The target is a LysR family transcriptional regulator from Gammaproteobacteria, or possibly just one domain of it. Its binding site is mostly helical, with leucines and isoleucines lying among charged side chains.

Target sequence: MDIHTLSVFIEVARSGSFSRAAENLYLTQPAVSKRIAALESELSAPLFNRIGRNISLTEAGEILLPKALQMIADADEMQRAVTVSQTISAASC

The binder is a nanobody of 115 residues, starting as: QVQLQESGGGLVQAGGSLRLSCAVSGISVRDSLLYWYRQAPGKQRELVAIILASGSTYYADSAKGRFTISRDNTKNTVYLQMDNLKPEDTAVYYCNAYIDFRHYWGQGTQVTVSS

Computed backbone of the complex, before any changes:
């Protein structure tokens, strides 16, 4: 499980469509589906219901979504914190 | 240029209500995953509420039954209605958007709940 795979999960959840997520991520739909299937296998739970044409989160998907958003935000913050520290150190001191 | 601008924060007594607004430009609220998180001094940030492009909403346990996330696609604005506020709700509240593999967040608005 990595940050890129979680970002793919969030995009499918956001758009409600594997095809639209693939377009927005500049990936093929099979590549998106493969990453989601790998994540589901790793977690041993389905993350989406595919009832008719609608895509919705399973209970496991509902648990994962806020945690995935937090993890990606934490990664971005860690990167910004290091970048700001380096810039402040070089400029101020 | 994507910009998120929070407003509506302030000082409120415990048991009171506030409505936060997040004016969004540069991206469509209709197409975005929008969420609010908050961070109190010395604490980790906490995700409070999420609204998906479909309109589906999700809340942290600390917010369920008290907070409501909503959006107005015509004004390109996201809201957080906060009712029955408690001193532990005191934090800076940030509006956030996710679209195109990117996270966007605003500068935050302070909410202070006095006992």
């Amino acid at each position: 499980m990595d940050i890129h795979t979680l970002s793919v999960f969030i995009e499918v959840a956001r758009s409600g469509s594997f095809s639209r997520a693939a377009e927005n991520l500049y990936l093929t739909q099979p590549a998106v589906s493969k990453r989601i299937a790998a994540l589901e296998s790793e977690l041993s739970a389905p993350l989406f219901n595919r009832i008719g044409r609608n895509i919705s989160l399973t209970e496991a998907g509902e648990i994962l979504l806020p945690k995935a958003l937090q993890m990606i935000a934490d990664a971005d913050e860690m990167q910004r914190a290091v970048t700001v520290s380096q810039t402040i150190s070089a400029a101020s001191c | 240029q994507v910009q998120l601008q929070e407003s509506g924060g302030g000082l409120v007594q415990a048991g009171g209500s506030l409505r936060l607004s997040c004016a969004v430009s540069g991206i469509s609220v209709r197409d975005s995953l929008l969420y609010w998180y908050r961070q109190a001094p010395g604490k980790q940030r906490e995700l409070v509420a999420i609204i998906l492009a479909s309109g589906s909403t999700y809340y942290a346990d600390s917010a369920k039954g008290r907070f409501t996330i909503s959006r107005d696609n015509t004004k390109n604005t996201v809201y957080l209605q906060m009712d029955n506020l408690k001193p532990e709700d005191t934090a800076v509240y940030y509006c956030n958007a996710y679209i195109d593999f990117r996270h966007y967040w605003g500068q935050g608005t302070q909410v202070t709940v006095s006992s």

Every structure here is a model, and every gain, loss or tie in binding is computed rather than measured. Residues are numbered sequentially along each chain, with no antibody scheme. All substitutions are in the binder, and each trial is compared with the current lead, initially the starting design.

What happens with leucine in place of Ile50 and arginine in place of Tyr98? The pair comes out behind in the prediction. Ile50, in CDR2, rests on the target's Leu65, Pro66 and Leu69, while Tyr98, in CDR3, meets the target's Ile10. Both hydrophobic contacts are at stake, but the variant has no reliable pose to show which suffers.

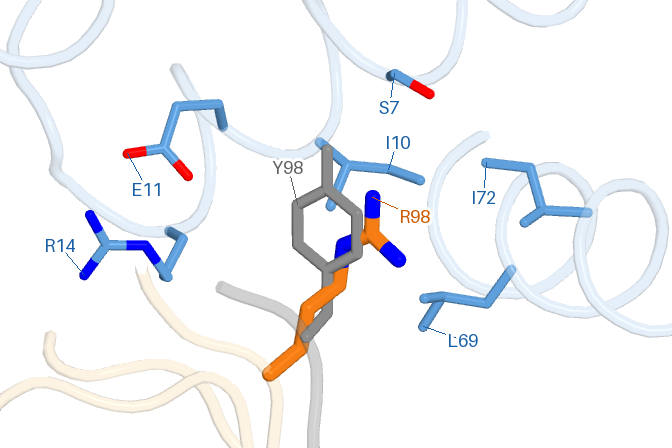
Arginine in place of Tyr98 near the target's Ile10 and Arg14, with the old side chain gray, the new one orange and target residues blue. In every panel, a dashed line is a polar contact in that particular model; some don't hold up in repeat predictions, and the text doesn't count them.

How does CDR1 take leucine in place of Ser32 and glutamine in place of Leu33? Predicted binding is reduced, and the complex cannot be modelled with confidence. Ser32 only grazes the target's Arg14, but Leu33 lies against both Arg14 and Leu69. A polar amide may be a poor replacement for that nonpolar cover.

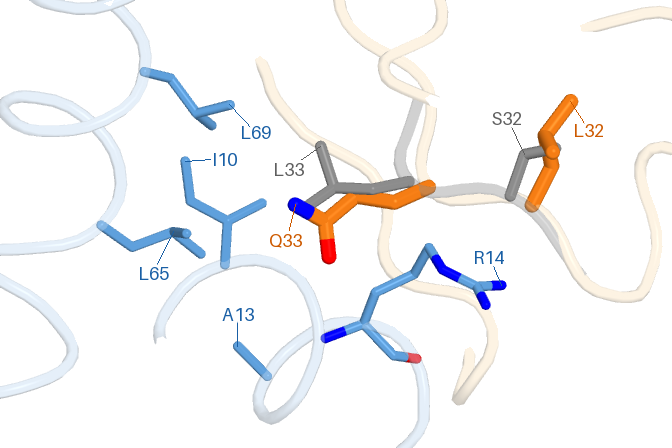
Leucine in place of Ser32 and glutamine in place of Leu33, with the target's Arg14 and Leu69.

What about tyrosine in place of Leu52 and lysine in place of Tyr58, both in CDR2? The predicted effect is negative. Leu52 brushes the target's Ala13, Leu57 and Leu65, and Tyr58 leans on its Leu57 and Glu62. Lysine could in principle pair with that glutamate, but no dependable pose emerges to support the idea.

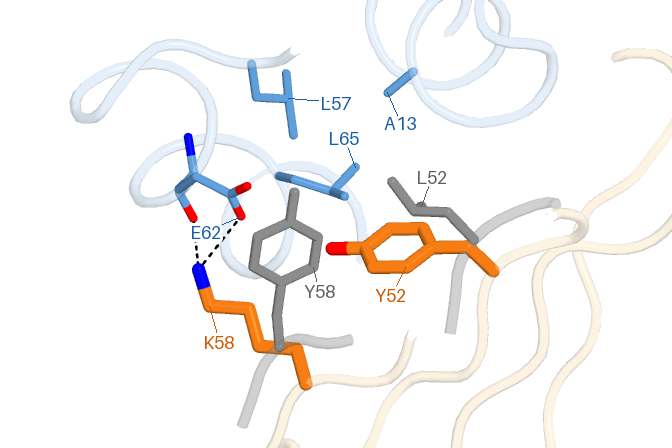
Tyrosine in place of Leu52 and lysine in place of Tyr58, with the target's Leu57, Glu62 and Leu65.

What comes of isoleucine in place of Tyr58 and serine in place of Phe101? This variant is far ahead in the prediction and becomes the current lead. Ile58 keeps the contact with the target's Glu62 and gives up Leu57. In CDR3, Phe101 lay against the target's Ser7 and Leu25, whereas serine just reaches Leu25. Lost contacts do not explain a gain, though shedding two bulky rings may let the binder settle better.

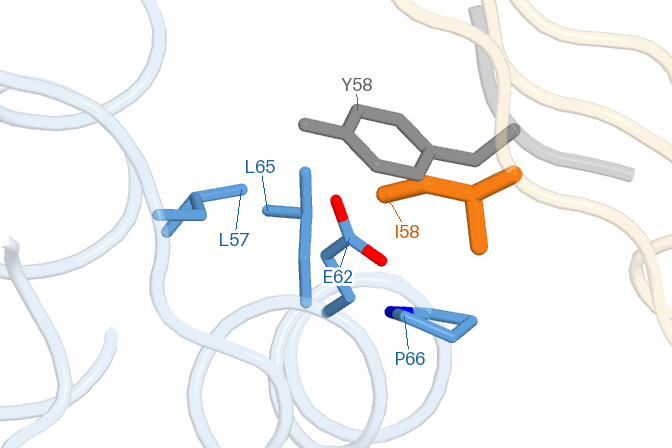
Isoleucine in place of Tyr58, with the target's Leu57, Glu62 and Pro66.

How does the new lead fare with aspartate in place of Leu33, tryptophan in place of Tyr35, tyrosine in place of Leu52 and isoleucine in place of Tyr98? Predicted binding falls sharply, leaving no trustworthy pose. The original residues touch the target's Ile10, Arg14, Leu57, Leu65 and Leu69. A charge and larger rings could disrupt this mostly nonpolar surface, but the four effects cannot be separated.

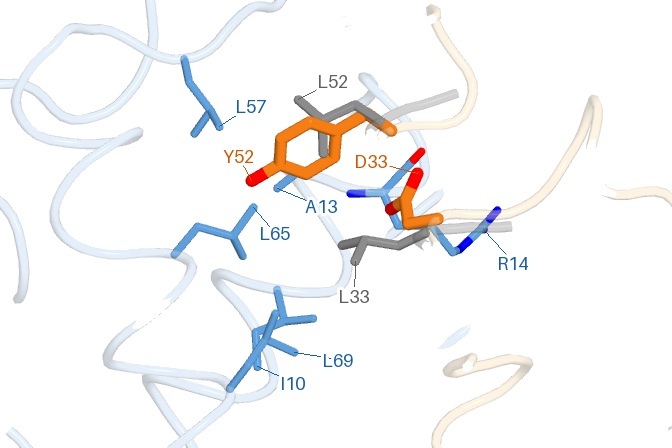
Aspartate in place of Leu33 and tyrosine in place of Leu52, laid onto the earlier design's pose near the target's Arg14 and Leu65.

What follows from alanine in place of Ile50 and glycine in place of Tyr98? The design falls behind in the prediction. Alanine retains only a faint touch on Leu69 of the target's Leu65, Pro66 and Leu69 patch. Glycine loses the target's Ile10 and hardly reaches Arg14. Contacts shift elsewhere too, but the new ones apparently cannot repay the lost packing.

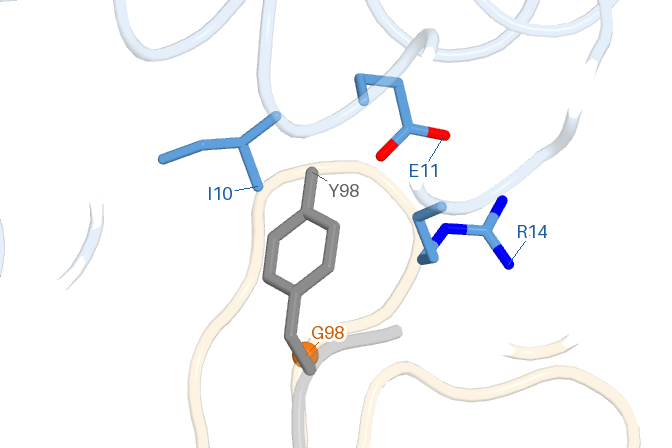
Glycine in place of Tyr98, with the target's Ile10, Glu11 and Arg14.

What is the effect of alanine in place of Ser32, asparagine in place of Tyr35, threonine in place of Ala53 and asparagine in place of His103? Predicted binding is improved, and all four are carried forward. Thr53, in CDR2, turns a glancing contact with the target's Arg14 into packing and a hydrogen bond to its backbone. Asn103, in CDR3, trades histidine's contact with the target's Ile72 for a hydrogen bond to Asp76. Ala32 skims Arg14, and Asn35 largely withdraws from the target's Leu69.

In the framework, the binder's Tyr37 gains the target's Ala73 and its Leu47 forms a backbone hydrogen bond to Gln70, while its Arg45 loses a salt bridge to Glu77. The added hydrogen bonds plausibly help, though no substitution can be credited alone.

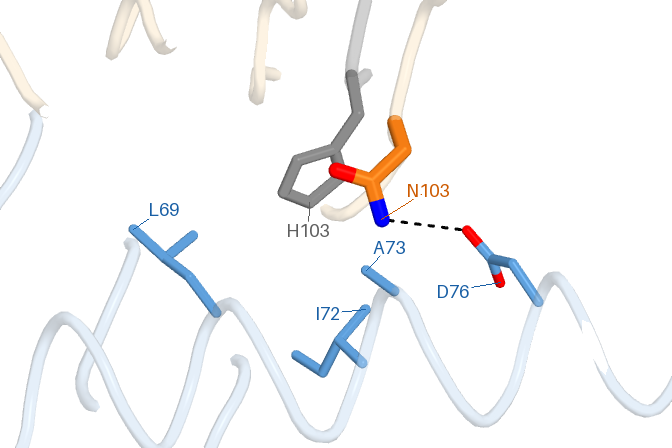
Asparagine in place of His103, with the target's Ile72 and Asp76.

Where do alanine in place of Leu33, alanine in place of Ile58, asparagine in place of Ser101 and threonine in place of Asn103 leave the design? Far behind in the prediction. Ala33 still meets the target's Arg14, and Asn101 sits more firmly on its Leu25. However, Ala58 lets go of the target's Glu62 and Pro66, and Thr103 loses the hydrogen bond to Asp76. Both shorter side chains probably lack the necessary reach.

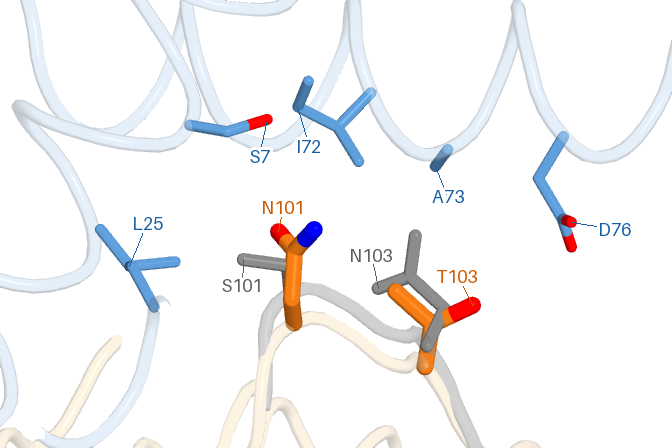
Asparagine in place of Ser101 and threonine in place of Asn103, with the target's Leu25 and Asp76.

How does CDR3 respond to valine in place of Ile99 and threonine in place of Ser101? The predicted effect is negative. Ile99 rests against the target's Arg14, whose long side chain offers a nonpolar stretch, and valine, one carbon smaller, makes no lasting contact. Thr101 only brushes the target's Ser7 and Leu25, seemingly adding little.

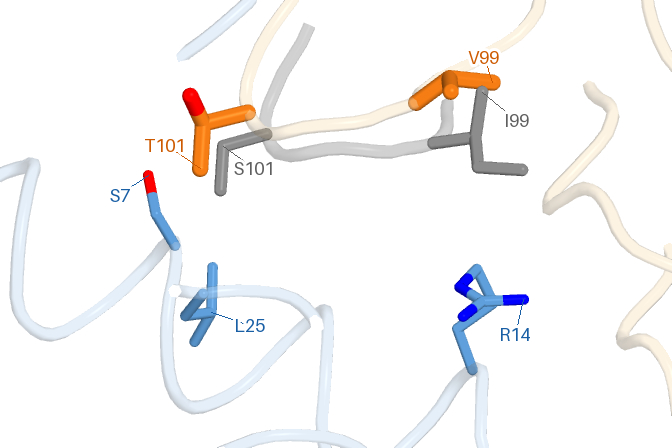
Valine in place of Ile99 and threonine in place of Ser101, with the target's Ser7, Arg14 and Leu25.

What do valine in place of Asp31 and tryptophan in place of Leu33 do in CDR1? Predicted binding is greatly reduced. Val31 preserves the backbone hydrogen bond to the target's Arg14, and tryptophan spreads beyond Arg14 to Ile10, Ala13 and Leu65. Yet the binder's Leu52, Thr53 and Ile99 all lose packing, suggesting that the large ring displaces its neighbors.

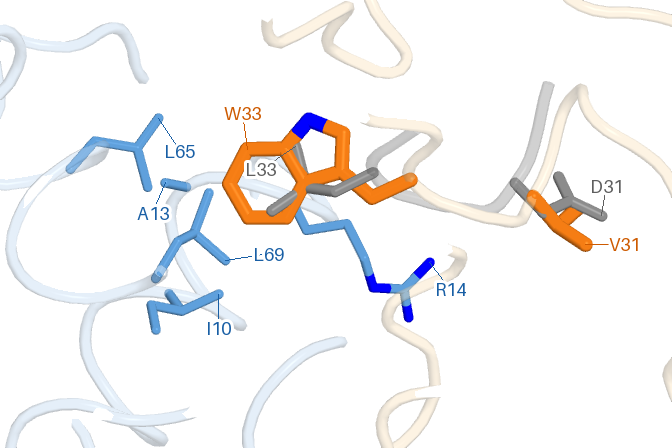
Valine in place of Asp31 and tryptophan in place of Leu33, with the target's Ile10, Ala13, Arg14 and Leu65.

And tryptophan in place of both Ile50 and Thr53? The prediction puts this variant far behind, without a credible pose. Ile50 already covers the target's Leu65, Pro66 and Leu69, and Thr53 is close enough to bond to the backbone of its Arg14. There is probably too little room for one or both rings.

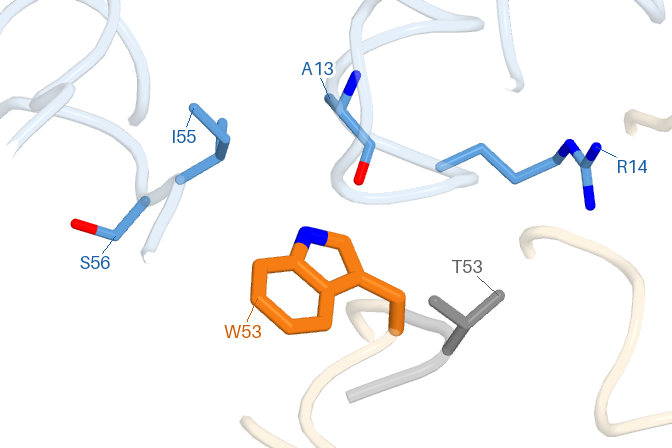
Tryptophan in place of Thr53, with the target's Ala13, Arg14, Ile55 and Ser56.

What results from tyrosine in place of Ala32, phenylalanine in place of Ile58, leucine in place of Ile99 and asparagine in place of Ser101? The predicted effect is strongly negative. Tyr32 and Asn101 remain marginal contacts. Phe58 keeps the target's Glu62 and swaps Pro66 for Leu57 and Leu65, while the binder's Leu52 loses Leu65. Leu99 and Thr53 both stop packing against the target's Arg14. As with tryptophan at 33, added bulk may come at the neighbors' expense.

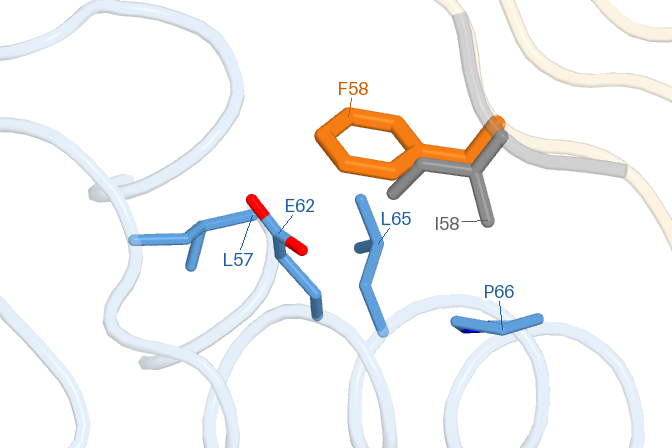
Phenylalanine in place of Ile58, with the target's Leu57, Glu62, Leu65 and Pro66.

How about threonine in place of Asn35 and glutamine in place of Tyr98? Predicted binding is reduced. Position 35 stays in faint contact with the target's Leu69. Tyrosine lay against the target's Ile10, Leu69 and Ile72, whereas glutamine merely grazes Ile10, Arg14 and Leu69. A new salt bridge from the binder's Asp100 to Arg14 does not appear to compensate.

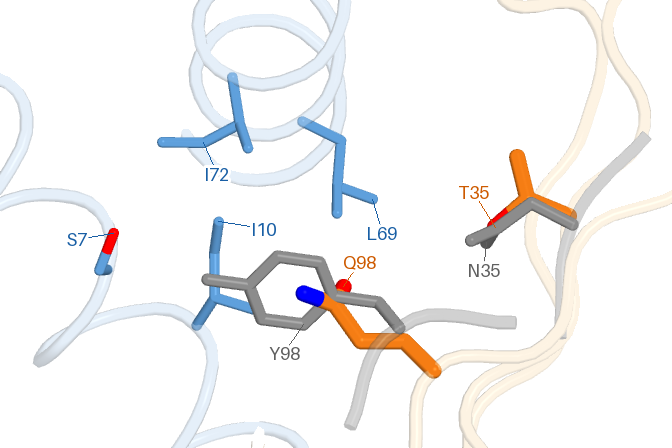
Threonine in place of Asn35 and glutamine in place of Tyr98, with the target's Ile10, Leu69 and Ile72.

What happens with threonine in place of Asp31 and leucine in place of Ile99? Predicted binding is essentially unchanged, so the current lead stays. Position 31 bonds to the target's Arg14 through its backbone, which threonine can do equally well. Leu99 keeps its contact with Arg14 this time, suggesting that its earlier loss depended on the accompanying substitutions.

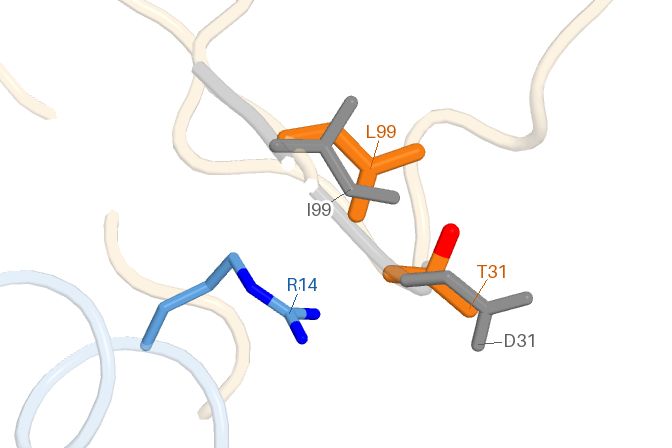
Threonine in place of Asp31 and leucine in place of Ile99, with the target's Arg14.

What comes of isoleucine in place of Ala32 and tyrosine in place of Asn35? The pair lands far behind in the prediction. Ile32 still only skims the target's Arg14. The restored tyrosine regains the target's Leu69, and the binder's Arg45 forms salt bridges with Asp74 and Glu77. But the binder's Tyr37, Leu52 and Ile99 lose packing, so the larger residues may tilt it into a poorer fit.

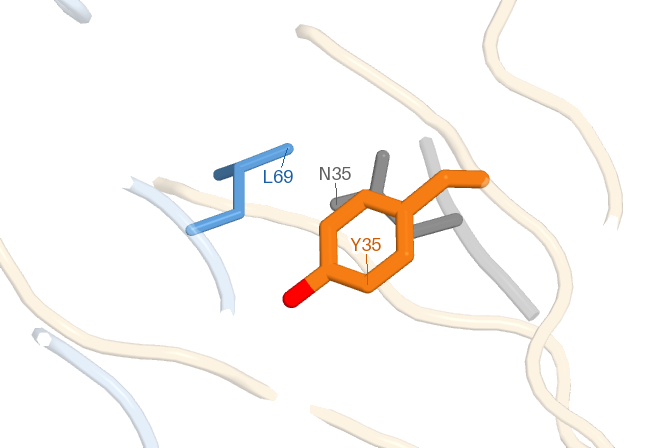
Tyrosine in place of Asn35, with the target's Leu69.

How do glutamine in place of Asp31 and tryptophan in place of Leu52 fare? Predicted binding drops steeply, and the pose becomes uncertain. Asp31 works through its backbone and has tolerated threonine. Leu52, which sits against the target's Leu65, is the likelier source of trouble: every variant with a ring there has lacked a reliable pose.

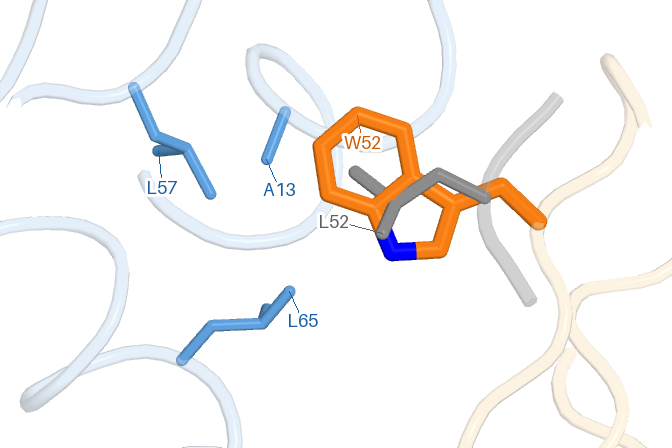
Tryptophan in place of Leu52, with the target's Ala13, Leu57 and Leu65.

What is the effect of arginine in place of Tyr98 and glycine in place of Asp100? This variant comes out ahead in the prediction and takes the lead. Arg98 keeps the target's Ile10 but releases Leu69 and Ile72, while the binder's Leu47 regains Leu69. Asp100 only grazed the target's Glu11, whereas glycine forms a backbone hydrogen bond to it. Removing a negative charge beside that glutamate and freeing the loop may both help. Arg98 also appeared in the first trial, so its value may depend on its surroundings.

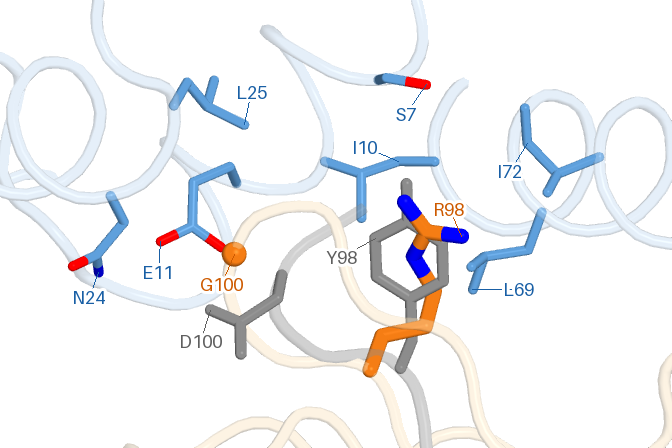
Arginine in place of Tyr98 and glycine in place of Asp100, with the target's Ile10, Glu11, Leu69 and Ile72.

This is the best design overall, far ahead of the start in predicted binding and with a confidently modelled interface. It carries Ala32, Asn35, Thr53, Ile58, Arg98, Gly100, Ser101 and Asn103.

Final sequence: QVQLQESGGGLVQAGGSLRLSCAVSGISVRDALLNWYRQAPGKQRELVAIILTSGSTIYADSAKGRFTISRDNTKNTVYLQMDNLKPEDTAVYYCNARIGSRNYWGQGTQVTVSS

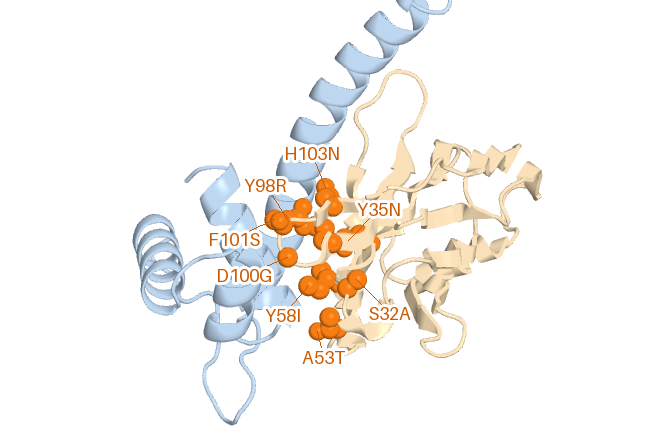
The whole final complex, with the target pale blue, the binder pale orange and side chains that differ from the start as orange spheres.

So what does this target want? The predictions favor medium-sized aliphatic side chains across its Leu65, Pro66 and Leu69 patch and its edges, supplied by the binder's Leu33, Leu47, Ile50, Leu52 and Ile58. They favor surrounding the target's Arg14 with a backbone hydrogen bond from position 31, threonine at 53, and isoleucine or leucine at 99. In CDR3, a long side chain at 98 covers the target's Ile10, and glycine at 100 bonds to Glu11. The framework's Tyr37, Arg45 and Leu47 add hydrogen bonds at the target's Leu69 and Gln70. Small residues appear to suit 32, 35 and 101. Asparagine is kept at 103, although its bond to the target's Asp76 is not among the final model's main contacts.

The predictions disfavor large rings at 33, 50, 52, 53 and 58, polar residues at 33, and trimming 50 or 58 to alanine. Since substitutions always came in groups, these preferences are inferences, but they suggest that an extra contact or salt bridge is a poor trade if it costs the neighbors their packing.